# Shaping a minibinder against a Microvirga restriction endonuclease

A tyrosine sits in a loop beside an open strand edge of the target, a restriction endonuclease from Microvirga guangxiensis. It offers both a ring to lean on and a hydroxyl for hydrogen bonds.

Target sequence: MIVHSPTQRDRGAIVQVKHRSSGKLGRVSEREVIDVLRARERYPIKNPFMVLVTTGSVEPSGHAIARVHEITVVDYSTLGRVGDVIRSELYEGMNA

Starting minibinder, 94 residues: MEREPERRERHTIRLGPDTTIDIESRISADGRTAEYLIYLRVGDRERLLLVIPLNVPRTPEDREDLRAMLRVIRENLPPPLRPAIDYIARRVLQ

Modelled complex:
């Protein structure tokens, strides 16, 4: 059971974008996924929904480490979940 | 990757009398990376909603890759945030 504050305030999202040449010749491995974890430390988001978006291929090692750290590697359907998180945060911020 | 001084800029999109979307741009010293922090501000309250870290594209192919990814992100965001993506695209895809 994950216990957050009752309202889950300050969740937000980090959407790391990696175009093909920012990785190893269009491939996303463990290192590129770990970059998302390091980016998290730089931002005042308490419990972010973390996403990696790439047009390159993702190696099995990249998928494995992303799963361990709850980083969603995007195919198209996953961005709807980002939208839901952000919609909730926007509504909460405007009505609090 | 460097922790050297980065250039920071802020852009504001007004949603209402006391409500804005603020976009903080953090551009690395070498210009190769950018981070876009998108805040909701209501009165004196500010909430960081979304962060988009990216590499600044340097070839036409990478610009098209980034354009496609930003378009998909945009399509999946609530309407009030879509102009922030348009702003980011204009800044990084020139």
């Amino acid at each position: 059971m994950i216990v957050h504050s009752p309202t889950q305030r300050d969740r937000g999202a980090i959407v790391q974008v990696k175009h093909r040449s920012s990785g190893k010749l269009g491939r996303v491995s463990e290192r590129e996924v770990i970059d998302v974890l390091r980016a998290r430390e730089r931002y005042p988001i308490k419990n972010p929904f973390m996403v990696l978006v790439t047009t390159g291929s993702v190696e099995p090692s990249g998928h494995a480490i992303a799963r361990v750290h709850e980083i969603t590697v995007v195919d198209y359907s996953t961005l709807g979940r980002v939208g839901d998180v952000i919609r909730s945060e926007l509504y909460e911020g405007m009505n609090a | 990757m460097e922790r050297e001084p980065e250039r920071r800029e802020r852009h504001t999109i007004r949603l209402g009398p006391d409500t804005t979307i603020d976009i903080e741009s953090r551009i690395s010293a070498d210009g190769r990376t950018a981070e876009y922090l998108i805040y909701l501000r209501v009165g004196d309250r500010e909430r960081l909603l979304l962060v988009i870290p990216l590499n600044v594209p340097r070839t036409p192919e990478d610009r098209e890759d980034l354009r496609a990814m930003l378009r998909v992100i945009r399509e999946n965001l609530p309407p009030p945030l879509r102009p922030a993506i348009d702003y980011i695209a204009r800044r990084v895809l020139q």

All structures here are computed, and every verdict on binding comes from a predicted rating of the interface rather than a measurement.

Target residues are always labelled as such; all others belong to the binder. At the start, the binder's strand 4 pairs with the target's A13 to V17, while strand 3 meets that tyrosine, target Y43. Helix 1 covers target V17, H19, T55 and L79, and the next loop and helix 2 reach target I86 and L90. Each mutant is made from, and compared with, the best design so far, the incumbent.

## 1. R47Y+P53E+D65N

This mutant gives a large predicted loss. On strand 4, Y47 gives up salt bridges to target E89 and E92, while E53 gains one to target R42 and hydrogen-bonds to target Q16 and Y43. On helix 1, N65 loses its bonds to target R20 and T55. The losses may outweigh the additions, and the starting design stays.

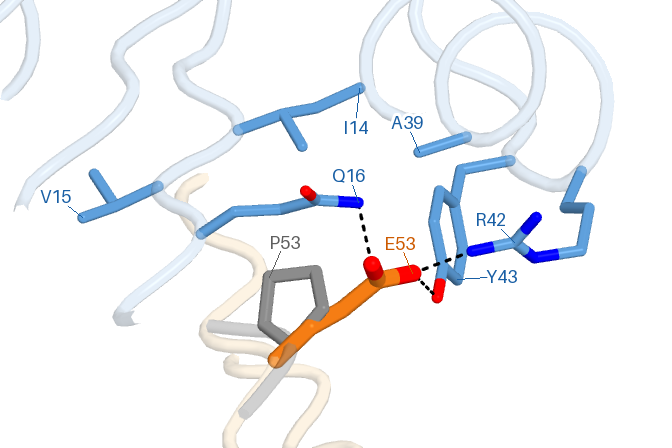
P53E with target V15, Q16, R42 and Y43; in close-ups the old side chain is gray, the new one orange and target residues blue. These views use one predicted model apiece and draw its polar contacts as dashes; some don't hold up in repeat predictions, and the text doesn't count them.

## 2. N55Y+D62N+P80W

These edits are predicted to weaken binding greatly. Y55 on strand 4 loses the backbone hydrogen bond to target H19, and N62 on helix 1 loses the bond to target S21. W80 on helix 2 adds contact with target M94, apparently too little to offset the looser hold on that polar loop.

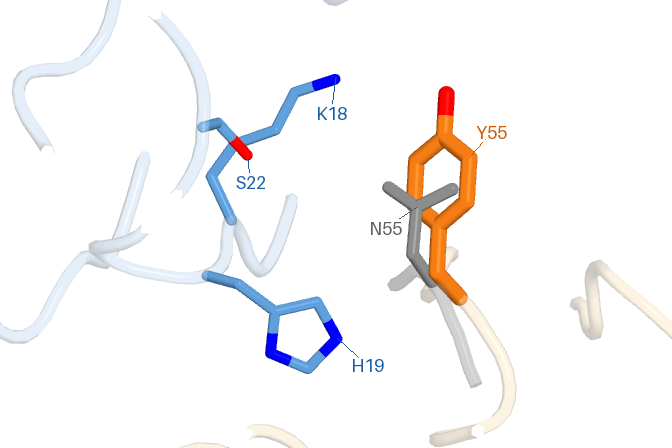
N55Y with target K18, H19 and S22.

## 3. V42Q+I52V+P53R

The result is a predicted gain, and all three edits carry forward. Unlike proline, R53 has a backbone NH, and it adds strand pairing with target V15. It also hydrogen-bonds to target Q16 and Y43 and reaches target A39, despite the like charge of nearby target R42. Q42 on strand 3 bonds to the backbone of target G93, while V52 stays peripheral. Better strand pairing plausibly contributes.

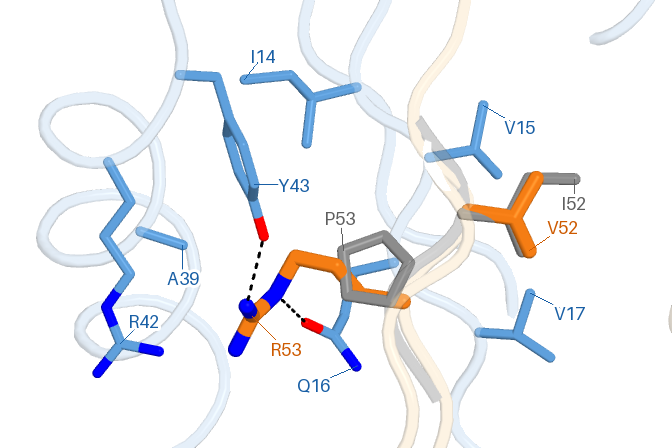
P53R+I52V with target V15, Q16, V17, A39, R42 and Y43.

## 4. L40K+N55D+M69L

This mutant is superior by the score and becomes the incumbent. K40 on strand 3 trades contact with target L90 for bonds to the backbone of target M94 and A96. D55 turns a hydrogen bond with target K18 into a salt bridge. On helix 1, L69 keeps methionine's place against target V17, H19, T54 and T55. Charge pairing and a less flexible hydrophobic side chain may both help.

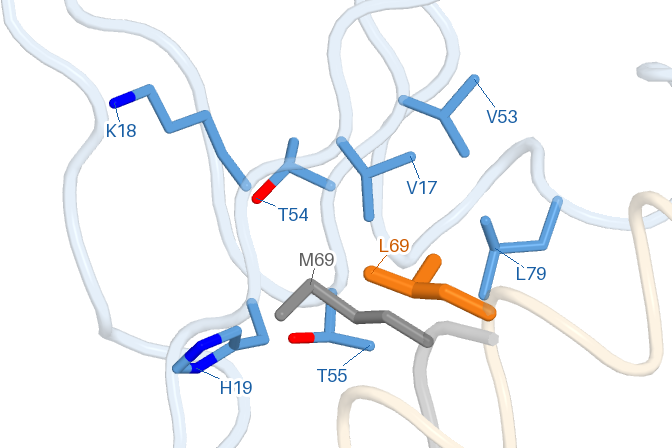
M69L with target V17, H19, V53, T54, T55 and L79.

## 5. E35F+Q42Y+L81V

A large predicted loss follows. On strand 3, F35 cannot keep glutamate's hydrogen bond to target Y43 and only grazes that residue. Y42 finds no lasting partner, and the shorter V81 on helix 2 keeps target M94 but loses target L90. The target's tyrosine seems to prefer a polar partner here to another ring.

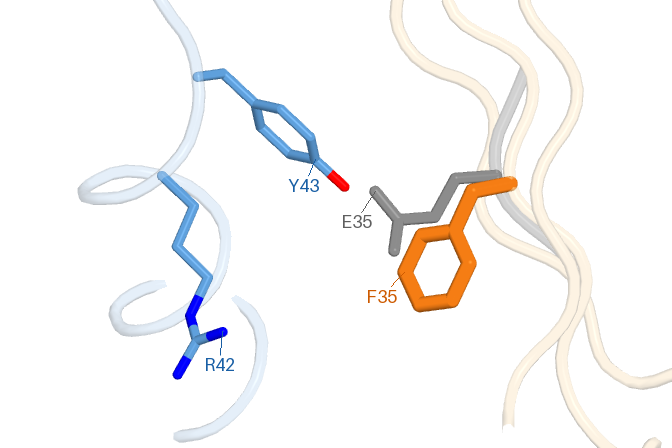
E35F with target R42 and Y43.

## 6. L48P+L50F+L69A

By the score, this combination is far inferior. A69 is too short to cover target H19, T54 and T55, and scarcely reaches target V17, probably leaving a hollow. On strand 4, P48 still meets target P44 and I45, though proline may strain the strand. F50 exchanges target L90 for target I86.

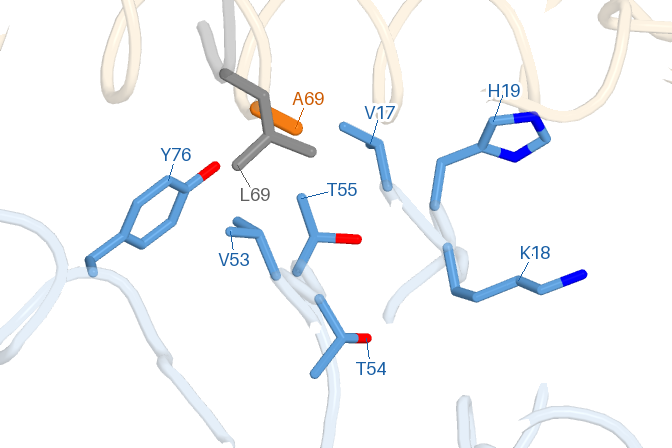
L69A with target V17, H19, V53, T54 and T55.

## 7. R53A+D62F+P80L

The mutant is predicted to weaken binding. A53 preserves the backbone pairing but loses the side-chain bonds to target Q16 and Y43, suggesting that arginine offers more than the removal of proline. F62 also drops the bond to target S21, so the blame may be shared. L80 rests on target M94, as proline does.

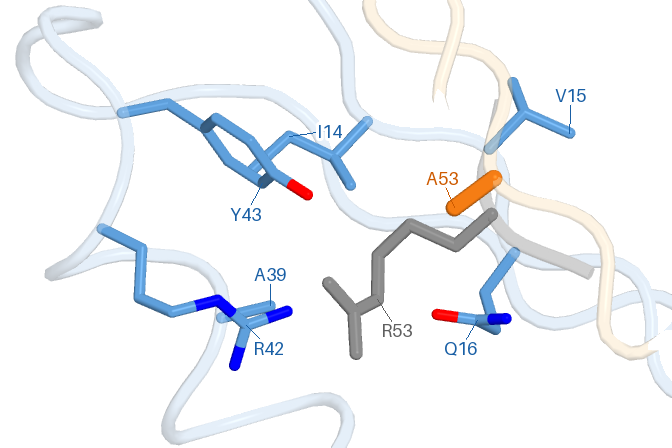
R53A with target V15, Q16, A39 and Y43.

## 8. K40F+V56A+D62T

Here the outcome is a predicted loss. F40 still lies against target M94 but has no amino group to bond to the target's backbone. T62 keeps target H19 and loses target S21. In the loop after strand 4, A56 gains contact with target H19, which seemingly cannot replace those hydrogen bonds.

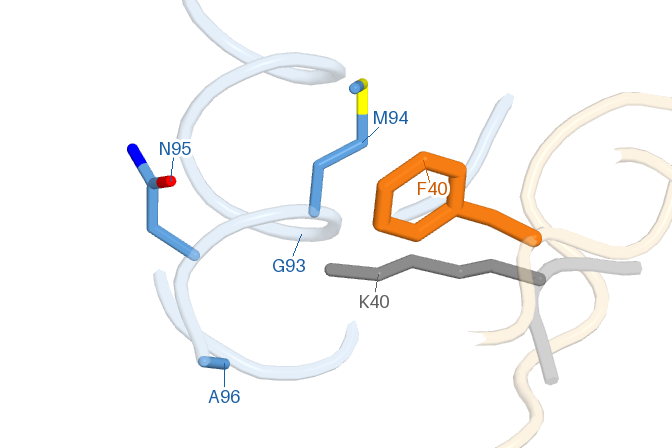
K40F with target G93, M94, N95 and A96.

## 9. R45L+L54I+D62E

This set is inferior by the score. On strand 4, position 45 stays clear of the target, and I54 gains packing against target V17. E62 retains the charge but loses the bond to target S21, and nearby D65 lets go of target T55. The longer acid may fit this corner less well.

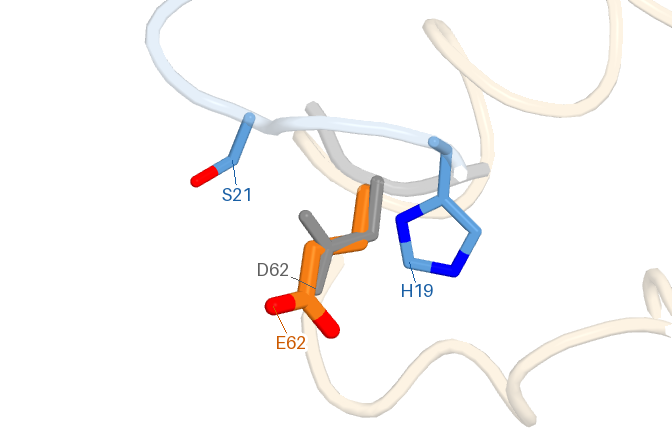
D62E with target H19 and S21.

## 10. D65N+P78V+P80F

These edits are predicted to strengthen binding, and they join the incumbent. In the loop after helix 1, V78 forms a backbone hydrogen bond with target L90, plausibly through the NH that proline lacks. N65 trades a bond to target T55 for one to the backbone of target R20, and D55 gains a salt bridge to that arginine. F80 only brushes target M94. D65N also appears in the much poorer mutant 1, so it is no guarantee of a predicted gain.

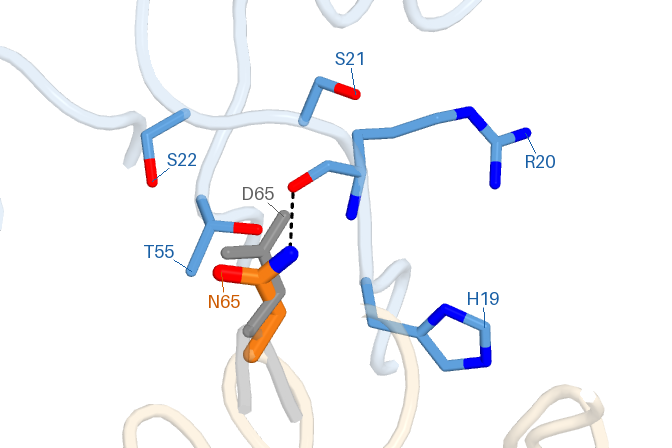
D65N with target H19, R20, S21 and T55.

## 11. L48F+L66N+F80M

The combination brings a predicted loss. F48 spreads onto target G12 and Y43, and M80 settles against target M94. However, N66 on helix 1 largely withdraws from target H19, and D55 loses its hold on the same histidine. Covering that residue may matter more than extra packing elsewhere.

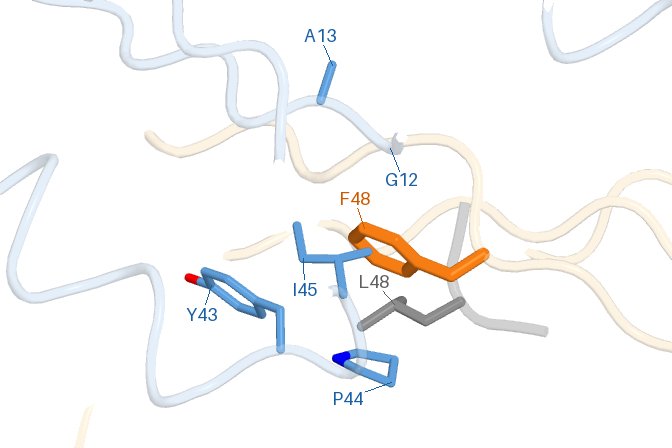
L48F with target G12, Y43, P44 and I45.

## 12. L54D+D55E+F80M

Binding is predicted to weaken. E55 keeps the salt bridges to target K18 and R20, but stops packing against target H19 and approaches the like charge of target E32. Positions 54 and 80 remain marginal contacts. Glutamate may reach too far, although the added acid at 54 could also carry a cost.

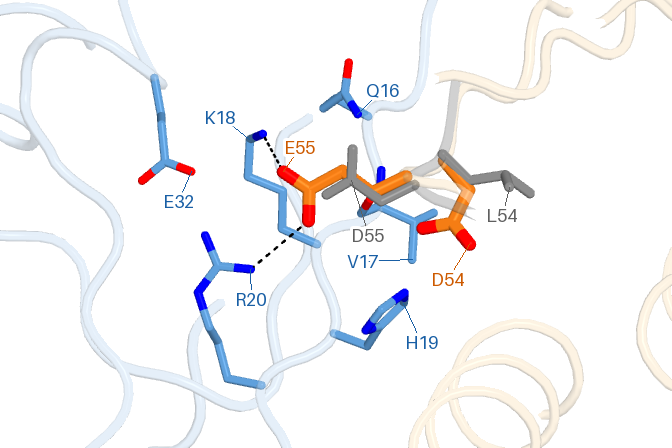
L54D+D55E with target Q16, K18, H19, R20 and E32.

## 13. R53F+L69M+V72A

This mutant is far inferior by the score. F53 keeps the strand pairing but loses the hydrogen bonds to target Q16 and Y43. On helix 1, M69 picks up target K18 and releases target L79, while A72 no longer reaches target V82. Lost polar bonds and thinner hydrophobic packing probably add up.

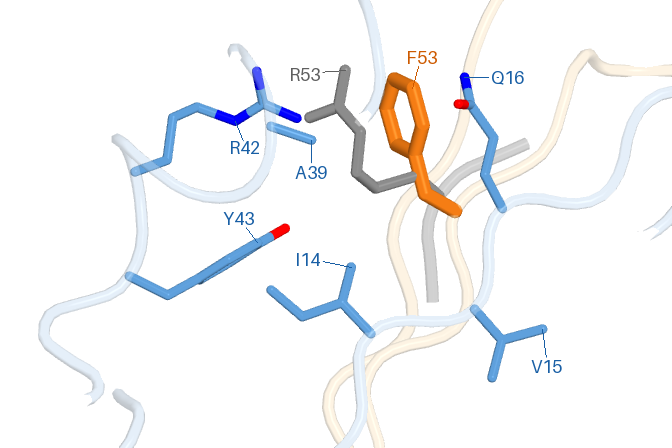
R53F with target V15, Q16, A39 and Y43.

## 14. L48A+L50V+L66I

Predicted binding is essentially unchanged, so the incumbent stays. A48 keeps target P44 but loses target I45, and V50 keeps target M94 but loses target A13. I66 covers target H19 as leucine does. These positions appear to tolerate some smaller or differently branched aliphatic side chains.

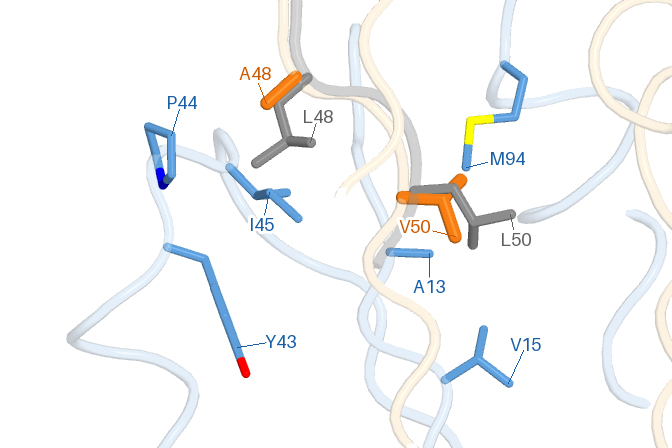
L48A+L50V with target A13, P44, I45 and M94.

## 15. L37M+L48V+D55V

The edits produce a large predicted loss. V55 retains the backbone bond to target H19 but cannot form salt bridges with target K18 and R20. On strand 3, M37 shifts from target Y43 to target P44, while V48 keeps leucine's partners. The missing charge is a likely cause, possibly compounded by the move away from the tyrosine.

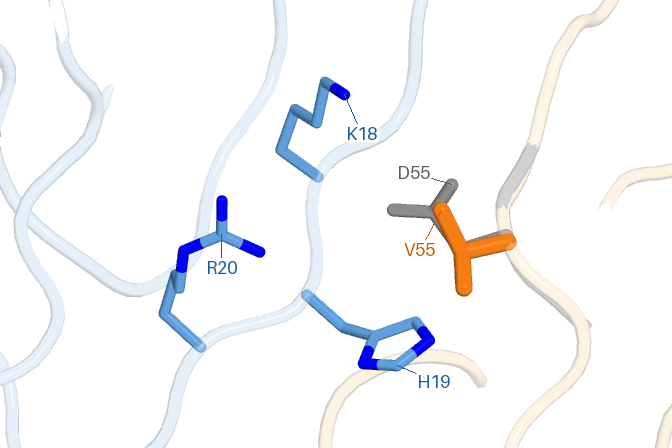
D55V with target K18, H19 and R20.

## 16. E35Q+V51G+L69A

This mutant is predicted to weaken binding sharply. It cannot be placed reliably on the target, so only the old contacts offer clues. Q35 removes the charge that pairs with target R42. G51 removes a strand 4 side chain lying against target I14 and Y43, and A69 shortens a central contact of helix 1. Several supports may fail together.

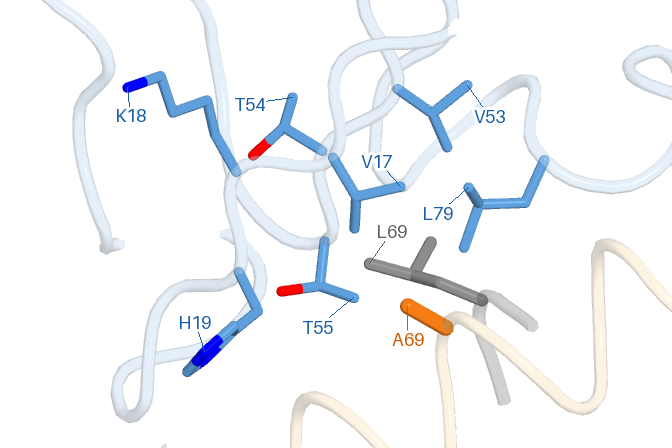
L69A with target V17, H19, V53, T55 and L79.

## 17. N65Q+E75R+V78S

By the score this is about a tie, and the edits are not kept. Q65 bonds to target T55 instead of target R20. R75 on helix 1 loses the backbone bond to target R87. S78 preserves the backbone bond to target L90 and adds side-chain bonds to that helix. Gains and losses may cancel, and position 78 may depend more on its backbone than on being hydrophobic.

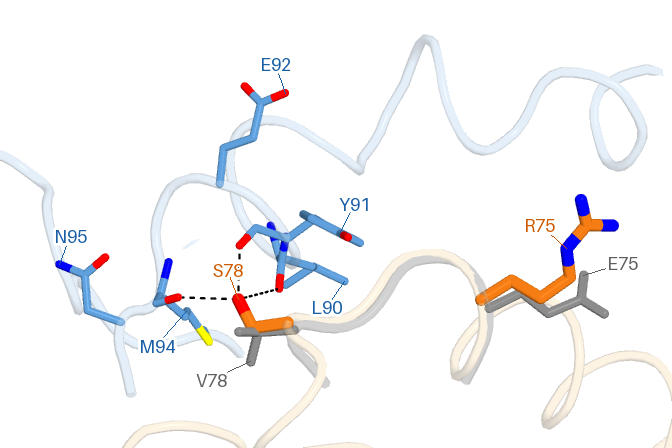
E75R+V78S with target L90, Y91 and M94.

## 18. R53N+E75F+R82M

A predicted loss results. N53 still bonds to target Y43 but loses the side-chain bond to target Q16 and no longer reaches target A39. F75 gives up the backbone bond to target R87. M82 on helix 2 removes a like charge near that arginine, a relief that seems insufficient.

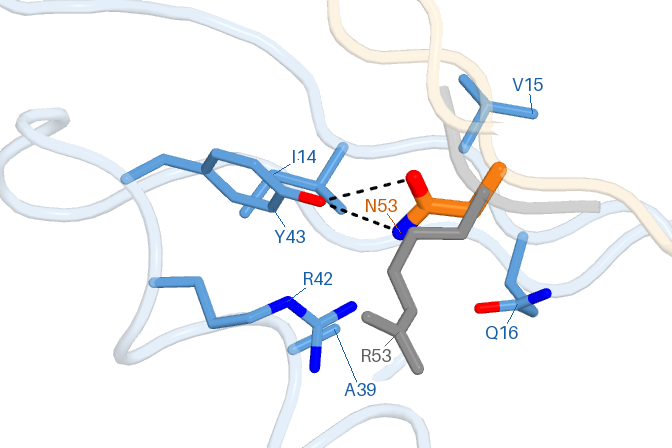
R53N with target Q16, A39, R42 and Y43.

## 19. L37A+L50I+L66I

This mutant is far inferior by the score. A37 still touches target Y43, I50 trades target M94 for target V15, and I66 stays on target H19. R53 loses its bond to target Y43 and its backbone bond to target Q16, gaining a salt bridge to target D35. Since L66I is tolerated in mutant 14, rearrangement around the tyrosine is a likelier cause, though the contacts do not settle it.

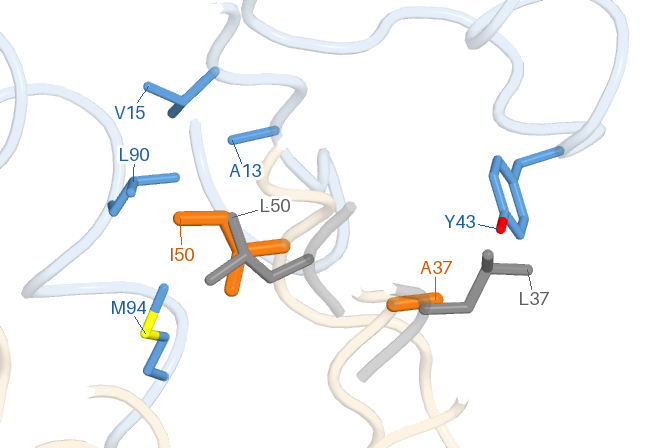
L37A+L50I with target A13, V15, Y43 and M94.

## The final design

The best design is mutant 10, far superior to the start by the score, with a confidently predicted interface. It carries L40K+V42Q+I52V+P53R+N55D+D65N+M69L+P78V+P80F.

Final sequence: MEREPERRERHTIRLGPDTTIDIESRISADGRTAEYLIYKRQGDRERLLLVVRLDVPRTPEDRENLRALLRVIRENLVPFLRPAIDYIARRVLQ

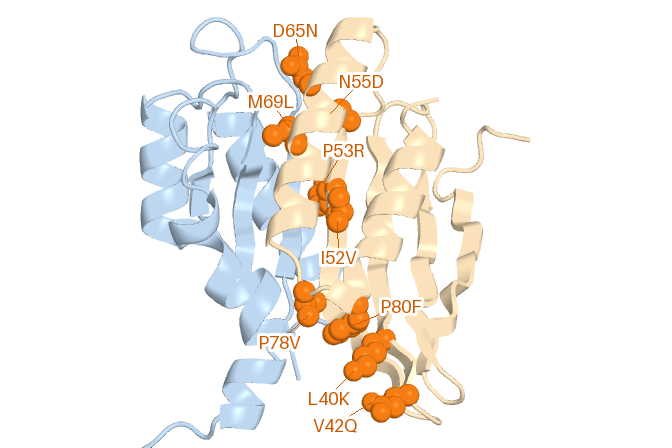
The whole final complex, with the target pale blue, the binder pale orange and side chains that differ from the start as orange spheres.

## What this target wants from a binder

Because edits come in groups, preferences at single positions are inferences. The predictions favor a strand that pairs with target A13, V15 and V17 through binder positions 49, 51 and 53. Arginine suits 53, reaching target Q16, A39 and Y43. Glutamate makes similar hydrogen bonds in a poor mutant, so those bonds alone do not ensure a predicted gain. Around target Y43, the favored partners are an acid at 35, leucine at 37 and valine at 51.

Near target K18 and R20, the predictions favor the short acid aspartate at 55, with aspartate at 62, an amide at 65 and an aliphatic residue at 66 along the same target loop. Leucine at 69 and valine at 72 cover the hydrophobic surface from target V17 to V82. Position 78 appears to benefit from a free backbone NH, supplied by either valine or serine, while 48 and 50 tolerate some trimming.

The predictions disfavor mutants that cut 37, 51 or 69 down to tiny side chains, put hydrophobic residues at 35, 53 or 55, or replace the aspartate at 62. Extra bulk at the rim does not appear to repay lost hydrogen bonds or a hollow in the center.